Editing an antibody Fv against a PadR family regulator

The target was a PadR family transcriptional regulator from Dactylosporangium.

Target sequence: MTTDDPPALSTAGLHVLLALGDGPRHGYAIMQAVAAESAGTVQLGPTTLYRTLRTLHDAGLVSEIAHDDPAGDARRRYYQITDAGRRAAGAQLRRLQTLIDIARTKRLIHPGLA

Starting Fv, with VH and VL each numbered sequentially: VH: QVQLQQSRAELARPGASVKMSCKASGYGSAWYRLQWVKQRPGQALEWIGYIVPLDGNTKNNQKFKDKATLTADKSSSTAYMQLSSLTSDDSAVYYCARKQDNDEYWGQGTTLTVSS VL: DIVLTQSPAILSVTPGDSVSLSCRASQSVDDDLHWYQQRSHESPRLLITYANERASGIPSRFSGNGSGTDFTLNINSVETEDFGMYFCQQSFLGLSTFGGGTKLEIK

Computed backbone of the complex, before any changes:
């Protein structure tokens, strides 16, 4: 690991960034996307999601977008992955690939399961 | 532990520009969002803006859009703020700060004195 | 522009008193409100983030509540080290402002 790599992301943080990879989403849509993309193995309740988004936003990995409703009835906060967020997610995925390689060497992963 | 070391006090003439720095130590801490705050003696804190060194994105208080320019060099873990067209109103202590989860790390402040 | 109004401007108390400091926003900032302490000649120190979450190392006598426009910082049993300035900050949608501050002083 080089000193140029961003710090590690939590599991929840990585999944939230992945859920935002193809466009902005409001909070509930992020929860749905994370559950779907993890086949249910990662399920973020509202409290955990909100704290994860705050951590990512405070780090600059997501930005907030006001959604202007043409009807003017509600102000809705959308989240968008930033370039920093994309770089951090990529770095984390490279770290995970390294861990998979180590696990194969240590026989924690059956050789035929690639 | 994250530490933010700010550059030393500056003395400048009206109309000049100064560039102050905020260097982060500690692994990875220089990559995330860092805000800048102004405080004149005996007065409230004023938010200037933030920069995300990892991608260079900034957000600025409109009051400071023509006054302060935020940049960063992630290879040296250093953020910079340049103040231009200095006046006596720019005399203040300037802080950098970085929030991580529920913690926030503050630099010691850089005092700028603008005197005719 | 979101204006934060802190009250009172000055709060004089005796150590051991319990106090509440107010921060009112000109429009909703959801939970994106943070409280800072600043002692004389020191950098600001984060006390409470996102309305009600204490920063690491902050004593439990500090607590925050509120959402939307009305926020309160509570200090239960003020200690001599607590005197100084208190500021609120909102960070709604990535733009930030500070309140004018409340000075907590010894009576």
């Amino acid at each position: 690991m080089t000193t140029d790599d961003p710090p590690a992301l939590s599991t929840a943080g990585l999944h939230v960034l992945l859920a935002l990879g193809d466009g902005p989403r409001h909070g509930y849509a992020i929860m749905q996307a994370v559950a779907a993309e993890s086949a249910g193995t990662v399920q973020l309740g509202p409290t955990t999601l909100y704290r994860t988004l705050r951590t990512l936003h405070d780090a600059g990995l997501v930005s907030e977008i006001a959604h202007d409703d043409p009807a003017g009835d509600a102000r809705r906060r959308y989240y968008q992955i930033t370039d920093a967020g994309r770089r951090a997610a990529g770095a984390q995925l490279r770290r995970l690939q390294t861990l998979i390689d180590i696990a194969r060497t240590k026989r924690l992963i059956h050789p035929g399961l690639a | 532990q994250v530490q933010l070391q700010q550059s030393r006090a500056e003395l400048a003439r009206p109309g000049a520009s100064v560039k102050m720095s905020c260097k982060a130590s500690g692994y990875g801490s220089a990559w995330y969002r860092l805000q800048w705050v102004k405080q004149r003696p005996g007065q409230a804190l004023e938010w200037i803006g933030y920069i995300v060194p990892l991608d260079g994105n900034t957000k600025n208080n409109q009051k400071f859009k023509d006054k302060a320019t935020l940049t960063a060099d992630k290879s040296s873990s250093t953020a910079y703020m340049q103040l231009s067209s200095l006046t006596s109103d720019d005399s203040a202590v300037y802080y950098c700060a970085r929030k991580q989860d529920n913690d926030e790390y503050w630099g010691q402040g850089t005092t700028l004195t603008v005197s005719s | 522009d979101i204006v934060l109004t802190q009250s009172p401007a000055i709060l004089s108390v005796t150590p051991g008193d319990s106090v509440s400091l107010s921060c009112r926003a000109s429009q909703s900032v959801d939970d994106d409100l943070h409280w800072y302490q600043q002692r004389s000649h020191e950098s600001p120190r984060l006390l409470i983030t996102y309305a009600n979450e204490r920063a690491s190392g902050i004593p439990s006598r500090f607590s925050g509540n509120g959402s939307g426009t009305d926020f309160t910082l509570n200090i239960n049993s003020v200690e001599t080290e607590d005197f100084g300035m208190y500021f609120c900050q909102q960070s709604f949608l990535g733009l930030s402002t500070f309140g004018g501050g409340t000075k907590l002083e010894i009576k």

All structures and effects described here were computed by a structure prediction model, not measured, and real binding may differ.

Step 1. The variant VH L54W/VL S28R/VL L93F was predicted to bind far less strongly than the working design, initially the starting Fv. VH L54, in CDR-H2, had rested against target P6, A84 and R87, and VL L93 against target E64, while VL S28 had no stable contact. All three side chains grew, so crowding was possible, but the model could not place the variant reliably.

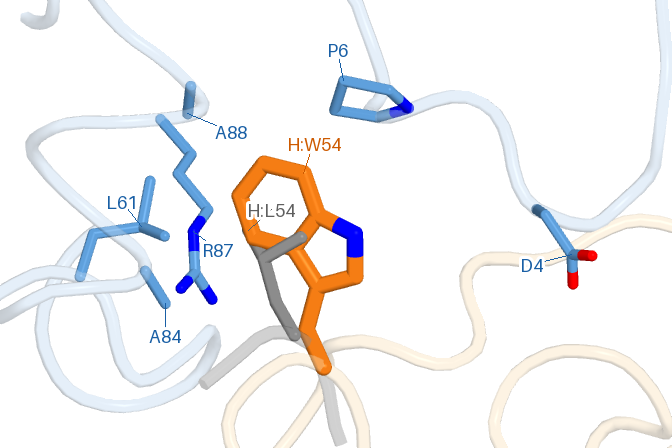
VH L54W near target P6, A84 and R87, with the old side chain gray, the new one orange and target residues blue. Only one of the repeated predictions is pictured each time, with dashes for its possible hydrogen bonds; the text counts only contacts that most of the models share.

Step 2. By the model's reckoning, VH R33Y/L54A was a much weaker binder than the working design. VH R33, in CDR-H1, had formed a salt bridge with target D58, which neutral tyrosine cannot do, and alanine removed most of the hydrophobic side chain at VH 54. Either loss might explain why no dependable complex emerged.

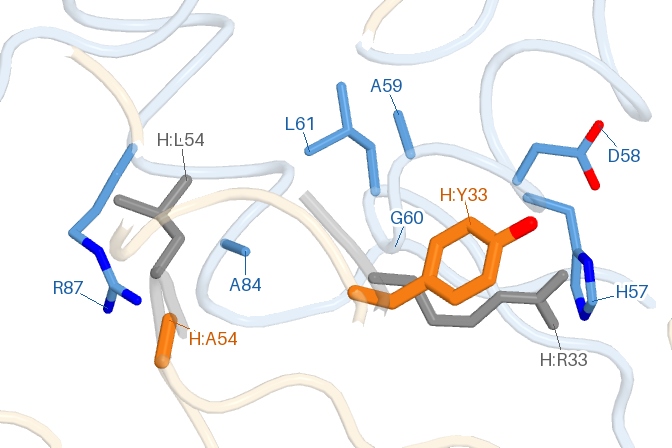
VH R33Y/L54A near target D58, A59, A84 and R87.

Step 3. In a phrase, the prediction for VL D32Y/Y50D was far worse. VL D32 had paired with target R77, and VL Y50 had lain against target R54 and hydrogen-bonded to target D58. The binding position became uncertain, perhaps because the edits removed a charge pair and brought an acid toward the acidic D58.

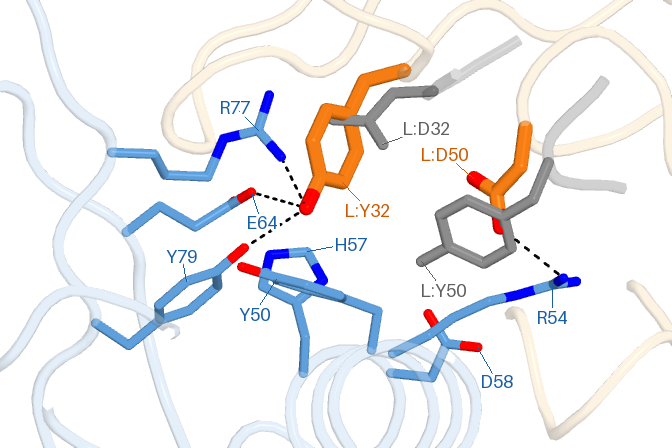
VL D32Y/Y50D near target R54, D58, E64 and R77.

Step 4. For VH Y27M/D55I, predicted binding fell far below that of the working design. VH Y27 had only grazed target M1, whereas VH D55, in CDR-H2, had sat against target D83 and A84 and hydrogen-bonded to the A84 backbone. Isoleucine's side chain cannot make that bond, a possible reason the model found no reliable arrangement.

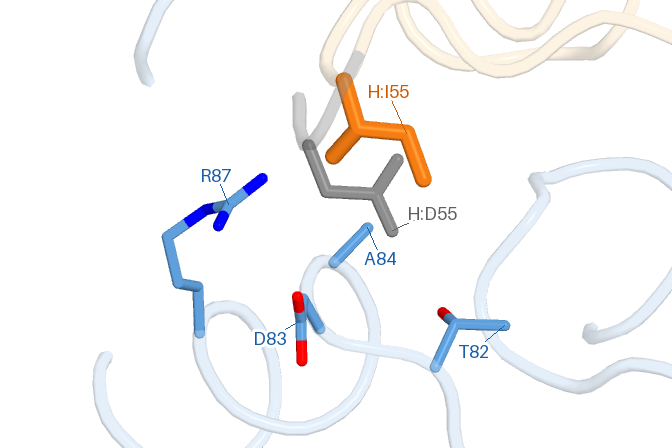
VH D55I near target D83, A84 and R87.

Step 5. The model rated VH D55Y/VL D32Q a much weaker binder than the working design and could not settle on a complex. A bulky ring replaced the small acid beside target A84, and a neutral amide replaced a partner of target R77. Their effects could not be separated.

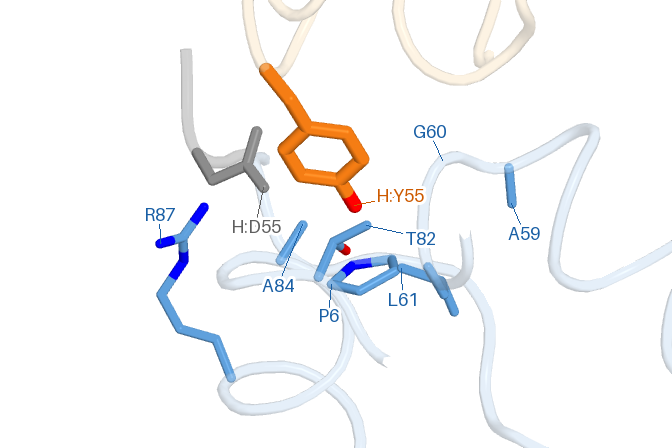
VH D55Y near target T82, A84 and R87.

Step 6. In a word, the forecast for VH G28T/VL Y50F was worse. Phenylalanine still lay against target R54 but, lacking the hydroxyl, lost the hydrogen bond to target D58. VH T28 gave up glycine's faint contact with target P7. Elsewhere, VH R33 lost its backbone bond to target A59, and VL G94 gained one to target E64. The lost polar contacts may have outweighed that gain.

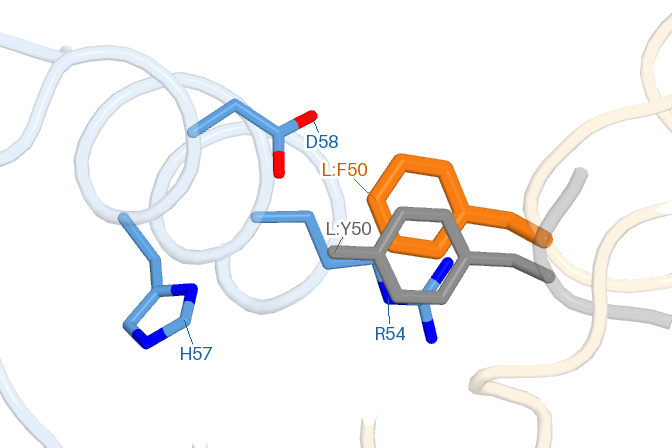
VL Y50F near target R54, H57 and D58.

Step 7. The variant VH Q100I/VL F92W was predicted to bind more strongly and became the working design. In CDR-L3, tryptophan lay against target R77 as phenylalanine had, and its larger, electron-rich ring may suit arginine better. VL D31 gained a salt bridge to R77, and VL L93 reached target I65. Neither residue at VH 100 held a stable contact, though an indirect contribution remained possible.

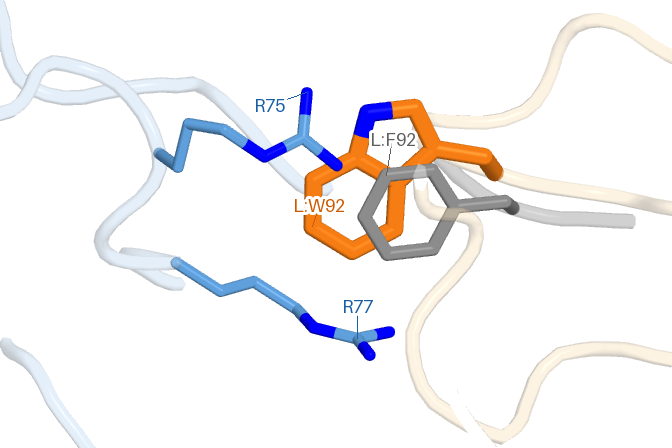
VL F92W near target R75 and R77.

Step 8. By the model's estimate, VH D101E/VL D30Y was a weaker binder than the working design. VH D101, in CDR-H3, had hydrogen-bonded to target T55, but the longer glutamate merely brushed T55 and D58. VL Y30 exchanged a salt bridge with target R77 for glancing contact with R75 and R77, and VH R33 lost its backbone bond to target A59. The short acids seemed to fit better.

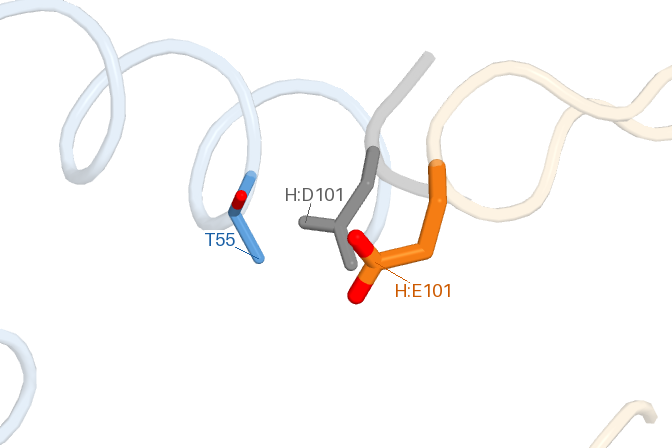
VH D101E near target T55.

Step 9. The computed verdict on VH Y27F/D55N was far worse, with no trustworthy placement. VH Y27 had no stable contact to lose, so suspicion fell on VH D55, beside target D83 and A84. Asparagine keeps aspartate's size but not its charge, which may be valuable near the start of a helix, where backbone NH groups are exposed.

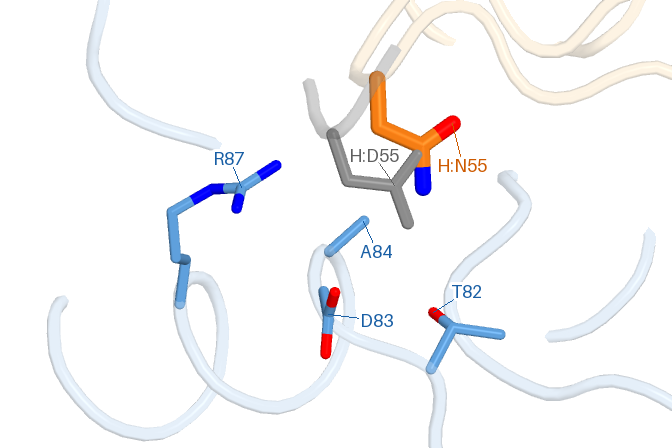
VH D55N near target D83, A84 and R87.

Step 10. For VH G28S/N102P, predicted binding rose above that of the working design, and both edits were carried forward. Neither new residue held a steady contact, but CDR-H1 shifted. VH Y32 left target P7 for D58, while VH R33 moved its backbone bond from target A59 to D58 and met G60. VH K99 lost its salt bridge to D58. Removing glycine and adding proline both restrict a backbone, so the gain may have come from loop shape.

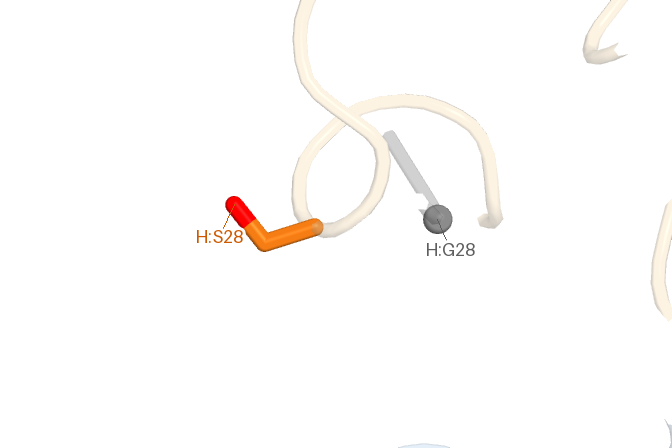
VH G28S, with the old binder laid onto the new pose and no target residue near enough to draw.

Step 11. The model judged VH N57A/I100P a much weaker binder than the working design. VH 57 had no stable contact before or after, and proline skimmed target D58 as isoleucine had. However, neighboring VH D101 lost its contact with target R54 and its backbone hydrogen bond to D58, suggesting that this proline distorted CDR-H3.

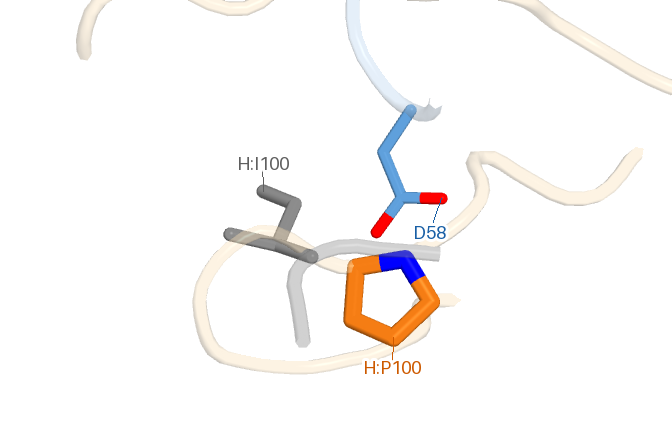
VH I100P near target D58.

Step 12. Summed up briefly, the prediction for VH D55R/VL D32N was far worse. Arginine put a long, positive side chain where aspartate had bonded to the target A84 backbone, near target R87. Asparagine removed the charge that had paired with target R77. As with the earlier replacements at these positions, no credible complex was obtained.

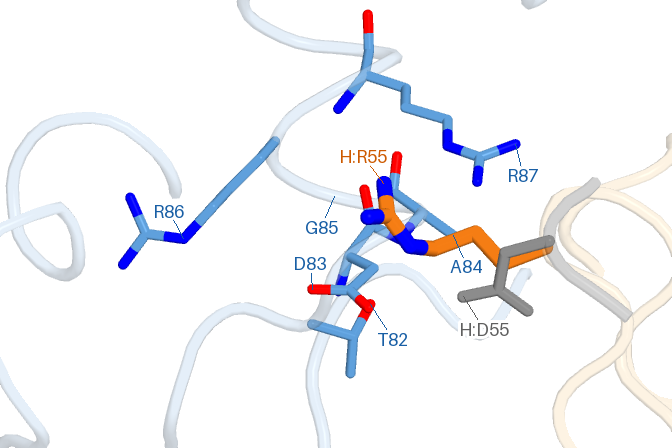
VH D55R near target D83, A84, R86 and R87, with the variant laid onto the earlier design's pose.

Step 13. The variant VH W31Y/VL L93R was predicted to bind far less strongly than the working design. VH W31 had rested on target P7, and VL L93 along target E64, I65 and A66. Tyrosine kept a ring, whereas arginine brought positive charge to a partly hydrophobic strand near target R77. That looked the harsher change, but the variant could not be positioned well enough to tell.

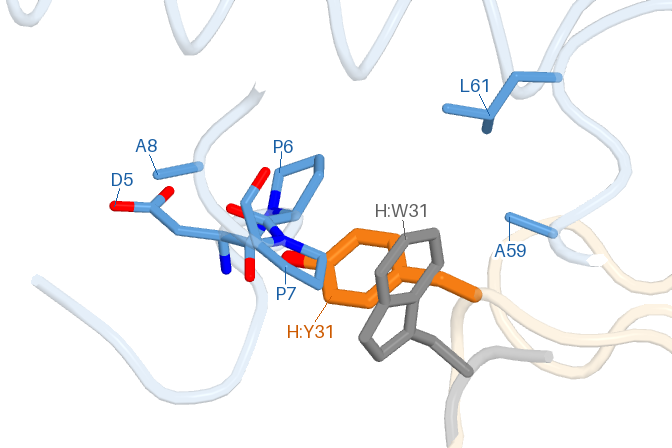
VH W31Y near target P6, P7 and L61, with the variant laid onto the earlier design's pose.

Step 14. By the model's reckoning, VH W31F/VL R54L/VL W92L was a much weaker binder than the working design. Phenylalanine kept the contact with target P7, and VL 54 had no stable contact in either form. The visible loss was at VL 92, where leucine only grazed target E64 and R77, consistent with R77 favoring an aromatic face.

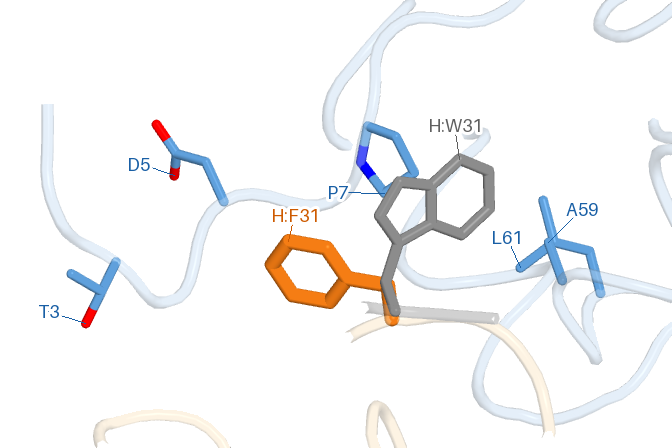
VH W31F near target P7, A59 and L61.

Step 15. The computed outcome for VL V29D/Y50D/W92Q was far worse, and the complex was poorly defined. The edits removed the rings lying against target R54 and R77. VL V29 had no stable target contact, but a charge there may have unsettled CDR-L1.

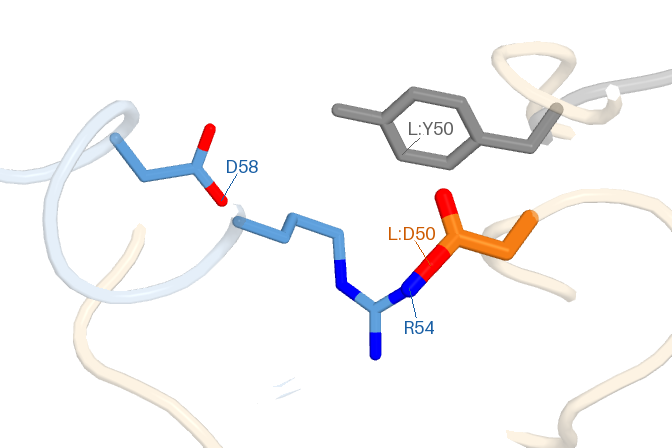
VL Y50D near target R54 and D58.

Step 16. For VH W31Y/L54F/E104A, predicted binding was stronger, and the variant became the working design. Where tryptophan had rested only on target P7, VH Y31 nestled among target D4 to P7, L61 and A84 and made a backbone bond with G60. VH F54 lay against target A84 and R87, giving up leucine's P6 contact and backbone bond to R87. VH Y27 and S28 engaged the target's N-terminal tail, while VH D55 no longer pressed against A84. VH 104 stayed without a stable contact. No edit could be credited alone, but the result suggested that W31Y had been tolerable in step 13 and VL L93R the likelier problem.

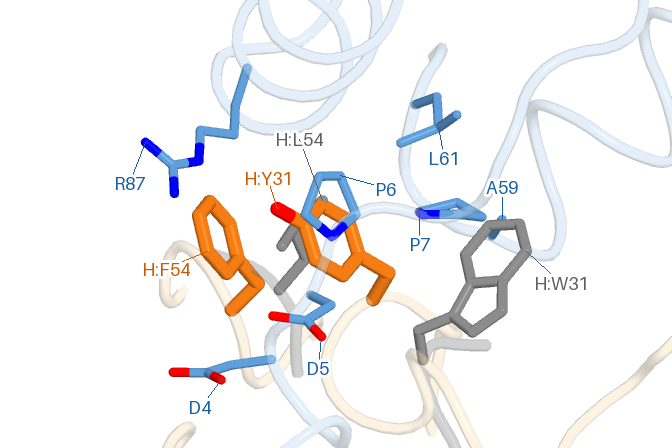
VH W31Y/L54F near target D4 to P7, L61 and R87.

Step 17. The model rated VL D31E/S91T about as good a binder as the working design, which was retained. Glutamate lost the salt bridge that VL D31 had made with target R54, and threonine brushed target E64 as serine had. The bridge may have been dispensable because VL E53 also paired with R54 in the working design.

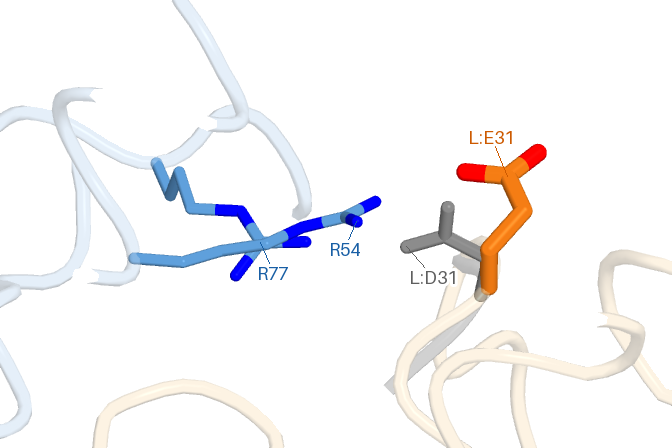
VL D31E near target R54 and R77.

The best design overall came from step 16 and carried VH G28S/W31Y/L54F/Q100I/N102P/E104A and VL F92W. It was predicted to bind far better than the starting Fv, through a confidently modelled interface.

Final sequence: VH: QVQLQQSRAELARPGASVKMSCKASGYSSAYYRLQWVKQRPGQALEWIGYIVPFDGNTKNNQKFKDKATLTADKSSSTAYMQLSSLTSDDSAVYYCARKIDPDAYWGQGTTLTVSS VL: DIVLTQSPAILSVTPGDSVSLSCRASQSVDDDLHWYQQRSHESPRLLITYANERASGIPSRFSGNGSGTDFTLNINSVETEDFGMYFCQQSWLGLSTFGGGTKLEIK

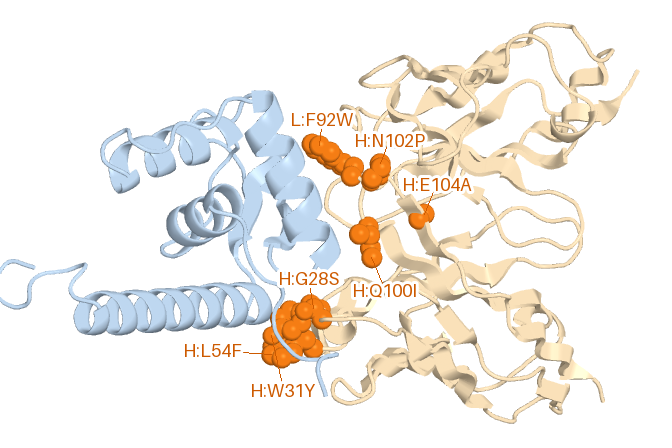
The final complex, with the target pale blue, the binder pale orange and side chains that differ from the start shown as orange spheres.

The predictions favored meeting the target's arginines with acids and aromatic rings. Target R77 took VL D30, D32 and W92, target R54 took VL D31, Y50 and E53, and E53 also paired with target R51. Beside them, a leucine at VL 93 suited the target strand from E64 to A66.

On the VH side, the predictions favored R33, Y32, K99 and D101 around target H57 to G60, tyrosine at VH 31 between the target's tail and L61, and phenylalanine at VH 54 against target A84 and R87. VH 28 to 30 held the tail largely through backbone hydrogen bonds. Aspartate at VH 55 appeared worth keeping, since every variant replacing it fared far worse, although its final contacts did not explain why.

The predictions disfavored variants that removed the acids facing target R77, lost the rings at VL 50 or 92, or carried tyrosine at VH 33, tryptophan or alanine at VH 54, arginine at VL 93 or proline at VH 100. Because every step combined edits, each of these preferences remained an inference.